The site on this bacterial mRNA interferase posed a problem of mixed chemistry. Strands and loops placed hydrocarbon side chains beside acids, bases and exposed peptide groups, so a binder had to cover nonpolar surface while replacing the water it displaced from polar atoms. The binder was a nanobody, numbered here sequentially along its chain, as is the target. All structures were modeled, and every effect on binding is a prediction drawn from them.

Target sequence: MHIKRGHLYIVDFNPRVRTKPGKLRPALVVQSNLVNEAGYPSTIVIPTTSKLIDDPGILRYRLPKGTGALDCDSDLLLGQLIAVANESFSKELGALPESAIEEIERRIKTILSL

Starting nanobody, the initial baseline: QVQLVESGGGSVQPGESLRLSCQASGRISSFNIMAWYRQAPGKQRELVARIFGSGGTSYGDSAWGRFTISRDNTRNTVYLQMTSLNVEDTAVYYCNGEIFRIGDDYTGTDYWGRGTQVTVSS

Here is the predicted structure of the unmutated complex.
Amino acid sequence: MHIKRGHLYIVDFNPRVRTKPGKLRPALVVQSNLVNEAGYPSTIVIPTTSKLIDDPGILRYRLPKGTGALDCDSDLLLGQLIAVANESFSKELGALPESAIEEIERRIKTILSL
Amino acid sequence: QVQLVESGGGSVQPGESLRLSCQASGRISSFNIMAWYRQAPGKQRELVARIFGSGGTSYGDSAWGRFTISRDNTRNTVYLQMTSLNVEDTAVYYCNGEIFRIGDDYTGTDYWGRGTQVTVSS
Repeated sequence: MHIKRGHLYIVDFNPRVRTKPGKLRPALVVQSNLVNEAGYPSTIVIPTTSKLIDDPGILRYRLPKGTGALDCDSDLLLGQLIAVANESFSKELGALPESAIEEIERRIKTILSL
Repeated sequence: QVQLVESGGGSVQPGESLRLSCQASGRISSFNIMAWYRQAPGKQRELVARIFGSGGTSYGDSAWGRFTISRDNTRNTVYLQMTSLNVEDTAVYYCNGEIFRIGDDYTGTDYWGRGTQVTVSS
């Protein structure tokens, strides 16, 4: 699978089930394509949740239904950057709009004090 | 039960163009992802192109720059426009559609057409 920055993928996030997929959720790849194209064996992603909250502040970014292949509103959990093994990826769900990527990047810089 | 039917396959010479069509028995807007795959004799099936519900697209390595996936919701049809065909493009081409729900856990079902033969030879 060709993993690309700014695209959503189905990723297995269950560390307690090592031989079978346990918890499959959409996630946004934020790792540079320079690293992705170099064949690095893991990828930095931001997971999503469909369990929305009111007034999430800077730590969540709303992805509306219809973003890529999403069939429901979801939030990116911007405080939960995580590296996952490339074998945990299964399905590409499409790219985010460029304006969304730019805003997500601004929020990540703030969250990380960059 | 959803059915996908491919058409437009055939024999062409290297350098020529061909357009494949895939018509669904249900509405193509019901699919989260529609795609074209191909399988050459003795090889594994490979992705050619995807189109997402958003209208965005992605392409397999062999199709980059030469093939275009598109859809027409009015005609309930997904197309694969192939240009600059070469002998390595000879394969059975399959239409694929996925219907799934994304919540805390992904669930989904794939639908496949029977395939259409594309042959490129001089």

The nanobody's CDR2 lay against target Gly68, Ala69 and the stretch from Glu92 to Gly94. Its CDR3 reached target Ile10, Leu24, Pro26, Lys51, Leu70, Asp71 and Lys91.

The first candidate combined S58H and D104Q. Binder Ser58 had hydrogen-bonded to target Glu92, and Asp104 had formed a salt bridge with target Lys51. The pair was predicted to be strongly affinity-reducing. No reliable complex emerged, so new contacts could not be read; a bulky ring replacing a hydroxyl, or the missing charge, may have been responsible.

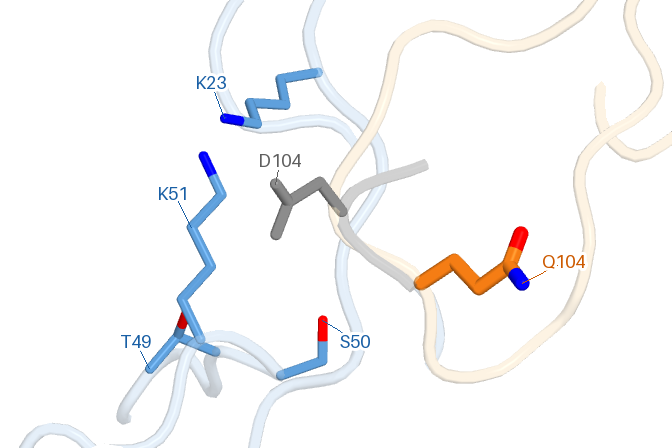
D104Q near target Thr49, Ser50 and Lys51, with the old side chain gray, the new one orange and target residues blue. Here and below, any dashes link polar atoms that lie close in one sampled model; the description keeps to bonds found in a majority of the models.

I102H and D104L came next. Binder Ile102 had rested against target Pro26 and Leu70, its backbone bonded to Asp71, while Asp104 paired with target Lys51. Predicted association was heavily disfavored relative to the baseline. The binding geometry was uncertain, but the mutations put a polar ring at a nonpolar contact and hydrocarbon at a charged one, both plausible mismatches.

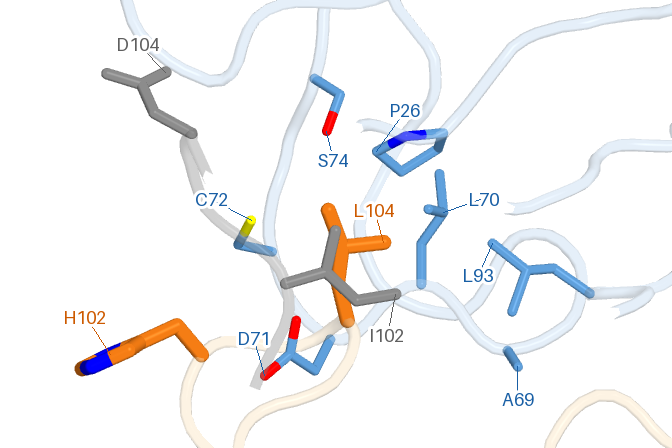
I102H and D104L overlaid on the baseline pose, with target Pro26, Leu70 and Asp71.

R101K and I102L altered binder Arg101, which grazed target Asp71, and Ile102, the partner of target Pro26 and Leu70. Together they decreased predicted affinity, and the placement became unreliable. Since charge and hydrophobicity were preserved, shape may have mattered: leucine branches farther from the backbone than isoleucine.

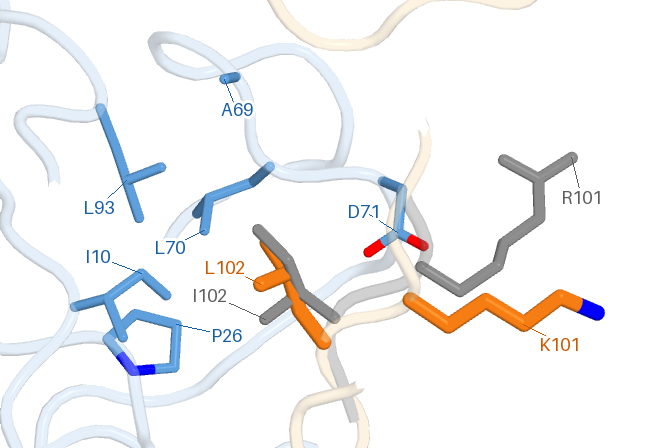
I102L and R101K with target Pro26, Leu70 and Asp71.

S58G was paired with Y106F. Binder Ser58 had bonded to target Glu92; Tyr106 had lain against target Ile10, Leu24 and Lys91, sharing a backbone hydrogen bond with Leu24. This binder was predicted to bind far less strongly and had no dependable orientation. Each mutation removed a hydroxyl, but only the serine's had an identified partner, making its loss the readier explanation.

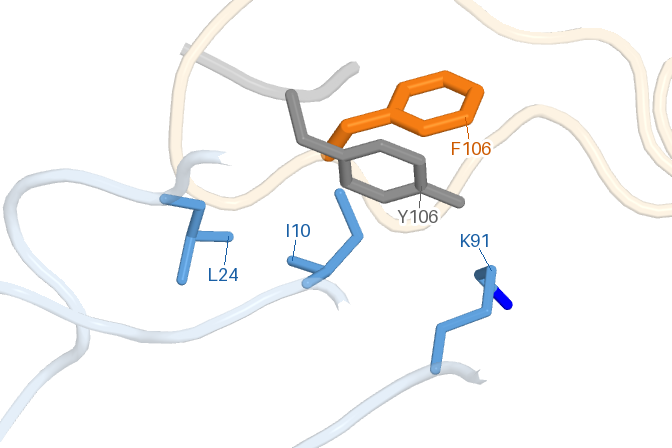
Y106F overlaid on the baseline pose, with target Ile10, Leu24 and Lys91.

F52A and S54T both fell in CDR2. Binder Phe52 had covered target Gly68, Ala69, Glu92, Leu93 and Gly94, and Ser54 had met Gly68 through a backbone hydrogen bond and close contact. The modeled interface was likely much worse than the baseline's, with no settled arrangement. Alanine presumably left the ring's space empty, although threonine's added methyl could also have interfered.

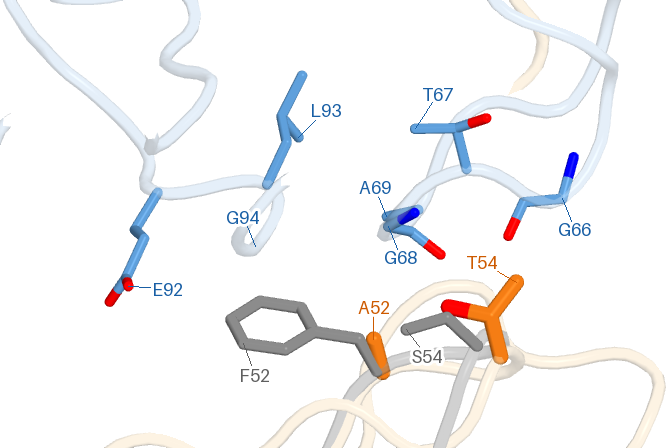
F52A and S54T overlaid on the baseline pose, with target Gly68, Glu92 and Leu93.

Another candidate joined F52L, at the same ring, to G56F, at a binder glycine without steady target contact. The combination was computed to be sharply affinity-reducing, and its docking was unresolved. Leucine may have been a poor substitute for a flat ring against glycine-rich surface, or the loop may have needed its own glycine's flexibility.

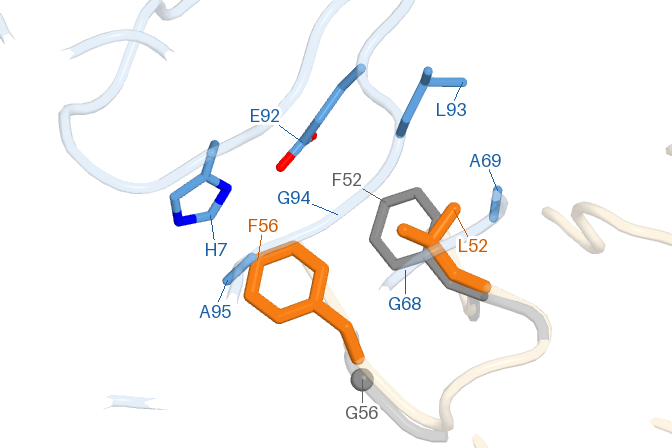
F52L and G56F overlaid on the baseline pose, with target Gly68, Leu93 and Gly94.

S54Q and R101D replaced the binder serine beside target Gly68 and the arginine at the fringe of target Asp71. Association was predicted to be greatly disfavored, and no trustworthy structure resulted. The new aspartate could have repelled Asp71, while glutamine may have been too long for a contact so near the backbone.

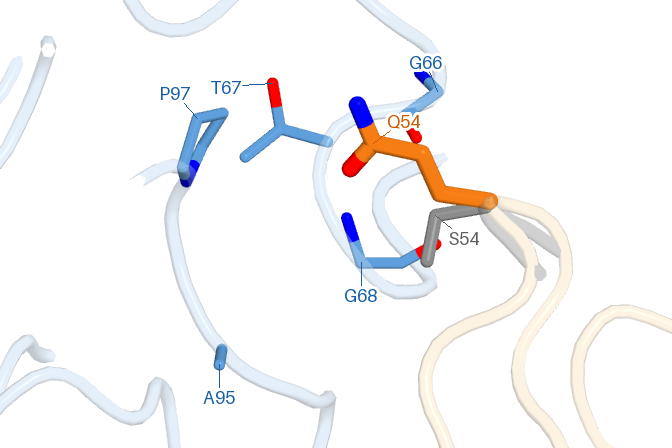
S54Q overlaid on the baseline pose, with target Gly66, Thr67 and Gly68.

G53S and I102T changed binder Gly53, which only brushed target Gly68, and Ile102, set against target Pro26 and Leu70. The pair increased predicted affinity and became the baseline. Ser53 hydrogen-bonded to the Gly68 backbone. Thr102 gave up Pro26 but kept Leu70 and the backbone bond to Asp71, adding bonds to that residue's backbone and side chain. Elsewhere, binder Phe100 gained contact with target Lys91, and Asp104 exchanged target Lys51 for Arg25 and Thr49. Both new hydroxyls appeared to satisfy nearby polar groups, though their contributions could not be separated.

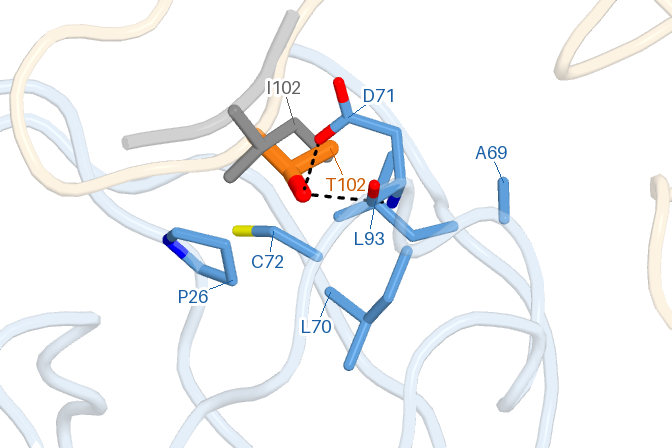
I102T with target Pro26, Leu70 and Asp71.

On this baseline, S53Y and D104Q were tested. Binder Ser53 had bonded to target Gly68, while Asp104 had held a salt bridge with target Arg25 and hydrogen bonds to Thr49 and Ser50. The candidate was expected to bind much less strongly and could not be placed with assurance. Tyrosine probably overfilled a small space, and neutral glutamine could not reproduce the ion pair.

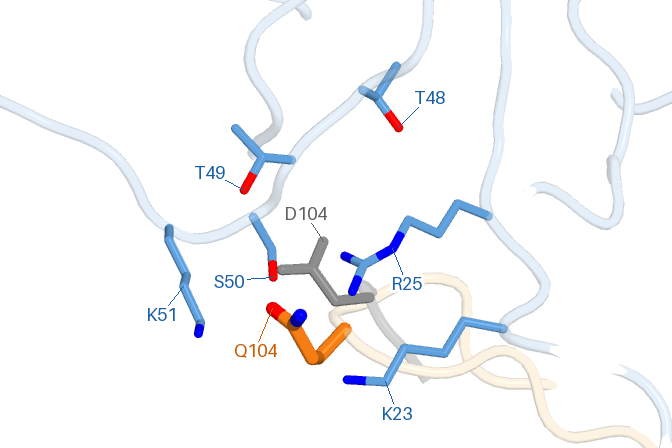
D104Q with target Arg25, Thr49 and Ser50.

F100D and T102M followed. Binder Phe100 had touched target Ala69, Lys91 and Leu93, and Thr102 had engaged target Leu70 and Asp71. The computed interface was likely far poorer than the baseline's, its geometry undetermined. Aspartate would have brought charge into a largely nonpolar contact, and methionine lacked the hydroxyl that served Asp71.

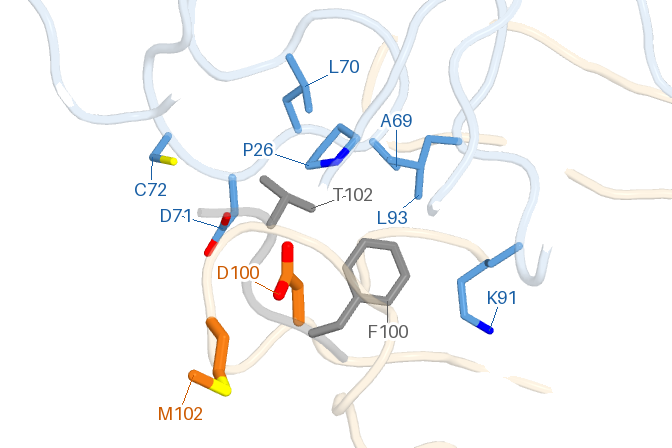
T102M and F100D overlaid on the baseline pose, with target Asp71, Lys91 and Leu93.

R101T and T102I revisited the two binder residues beside target Asp71, one marginal and one hydrogen-bonded. The variant was affinity-reducing in the prediction. Thr101 remained peripheral; Ile102 regained target Pro26 but held Asp71 only through its own backbone. Binder Phe100 also lost target Lys91, and Asp104 loosened against Arg25 and Ser50. This suggested that the hydroxyl at 102 was worth more than the extra nonpolar contact, although the loss of Arg101 clouded the comparison.

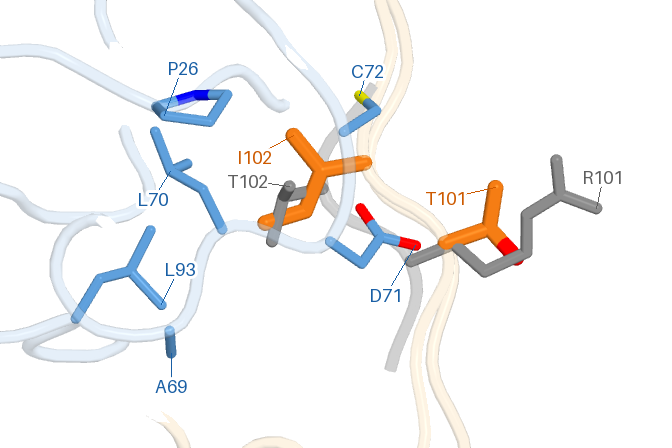
T102I and R101T with target Pro26, Leu70 and Asp71.

F52Y and T102R changed the binder ring lying over target Glu92, Leu93 and Gly94 and the threonine at target Leu70 and Asp71. Modeled association was strongly disfavored. The nanobody adopted a different pose: Tyr52 bonded to target Asp12 and touched Glu87, Ser88 and Ser90, while Arg102 contacted Asp71 and Cys72 and bonded to the Asp71 backbone. The original arrangement perhaps lacked room for one or both larger side chains.

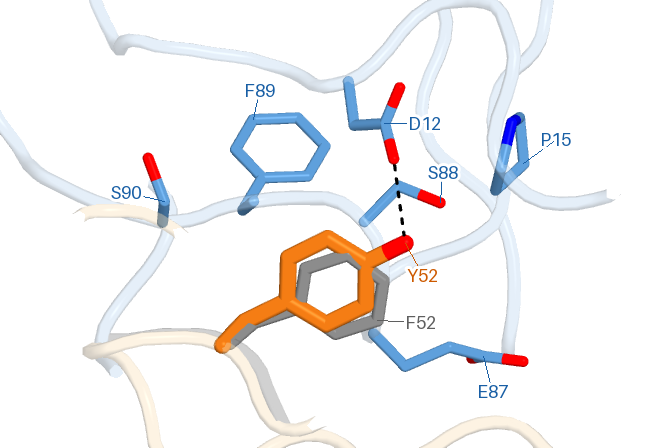
F52Y with target Asp12, Glu87, Ser88 and Ser90, the old binder overlaid on the new pose.

S54D and F100L replaced binder Ser54, on target Gly68, and Phe100, against target Ala69, Lys91 and Leu93. They greatly increased predicted affinity and were carried forward in a new baseline. Asp54 kept the serine's contacts and added a side-chain hydrogen bond to the Gly68 backbone. Leu100 retained only Lys91. Binder Asn32 and Phe52 settled against target Ala69 and Gly68, respectively, while Tyr106 lost Lys91. A smaller residue at 100 may have let CDR1 and CDR2 seat more closely, but the contacts did not fully explain so large a gain, and neither mutation was tested alone.

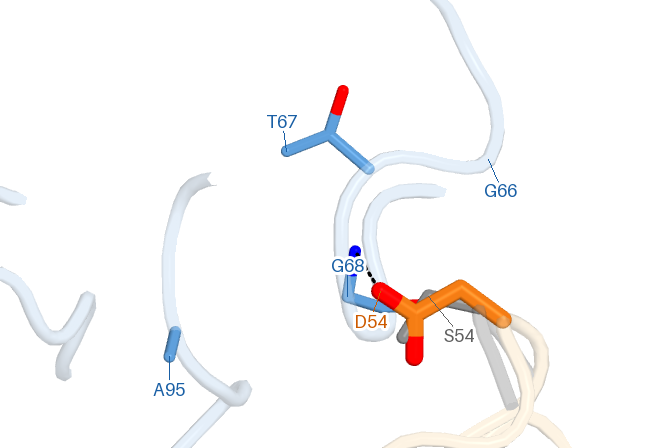
S54D with target Gly66, Thr67 and Gly68.

S53Y was then combined with Y106Q. Binder Ser53 had bonded to the target Gly68 backbone, and Tyr106 had covered target Ile10 and Leu24. This binder was predicted to bind far less strongly, without a credible docked structure. Crowding at 53 was again plausible, and glutamine offered little to the aliphatic patch.

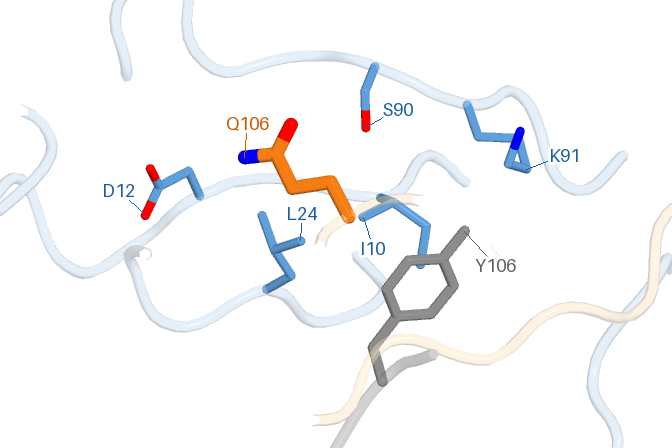
Y106Q overlaid on the baseline pose, with target Ile10 and Leu24.

S58K and T102I altered the binder residues hydrogen-bonded to target Glu92 and Asp71. The predicted interface was likely much worse than the baseline's, and its orientation was in doubt. Despite its complementary charge, lysine may have been too long, particularly with binder Arg50 already paired to Glu92; isoleucine again removed a hydroxyl.

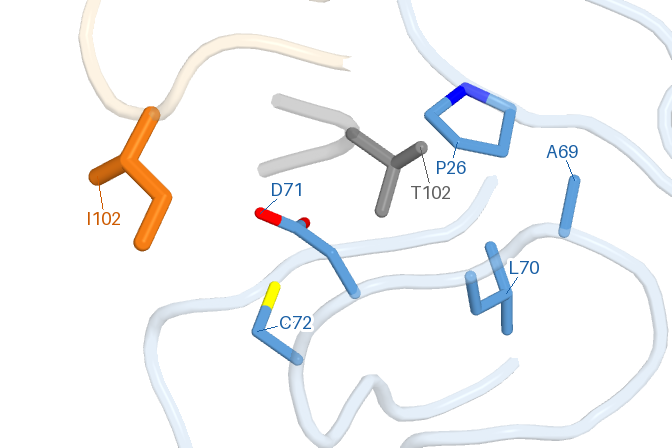
T102I overlaid on the baseline pose, with target Pro26, Leu70 and Asp71.

E98Y and Y106W changed binder Glu98, salt-bridged to target Lys91, and Tyr106, against target Ile10 and Leu24. The variant was predicted to be strongly affinity-reducing and gave no well-defined complex. Loss of the ion pair, the bulk of the indole, or both could have accounted for this.

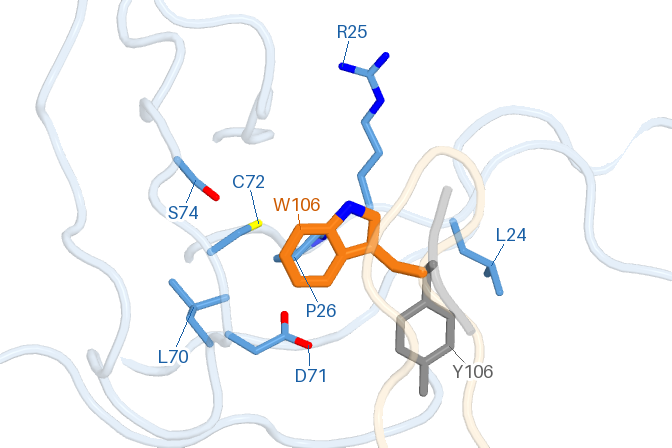
Y106W with target Leu24, Arg25 and Pro26.

The best design therefore carried G53S, S54D, F100L and I102T. Its modeled interface was well defined, and its predicted binding far exceeded that of the starting nanobody.

Final sequence: QVQLVESGGGSVQPGESLRLSCQASGRISSFNIMAWYRQAPGKQRELVARIFSDGGTSYGDSAWGRFTISRDNTRNTVYLQMTSLNVEDTAVYYCNGEILRTGDDYTGTDYWGRGTQVTVSS

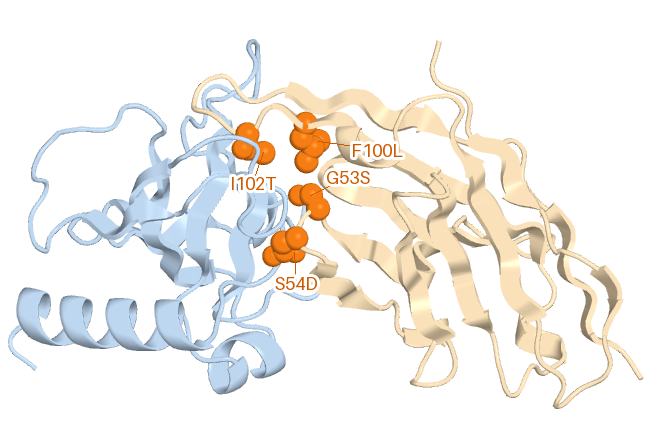
The final complex, with the target pale blue, the binder pale orange and the mutated side chains as orange spheres.

For this target, the predictions favored short polar side chains at exposed backbone: binder Ser53 and Asp54 at target Gly68, and Thr102 at target Asp71. They favored nonpolar cover from binder Phe52 over target Leu93 and Gly94, Leu100 against Lys91, and Tyr106 on Ile10 and Leu24. Around these, the preferred design retained binder Arg50 and Ser58 for target Glu92, Glu98 for Lys91, and Asp104 for Arg25, Thr49 and Ser50.

The predictions argued against long or bulky residues at binder positions 53, 54, 58 and 102, against replacing Phe52 or Tyr106, and against removing the acids at 98 and 104 or adding one at 100. Because every mutation arrived with a partner, these preferences remained inferences about the individual positions.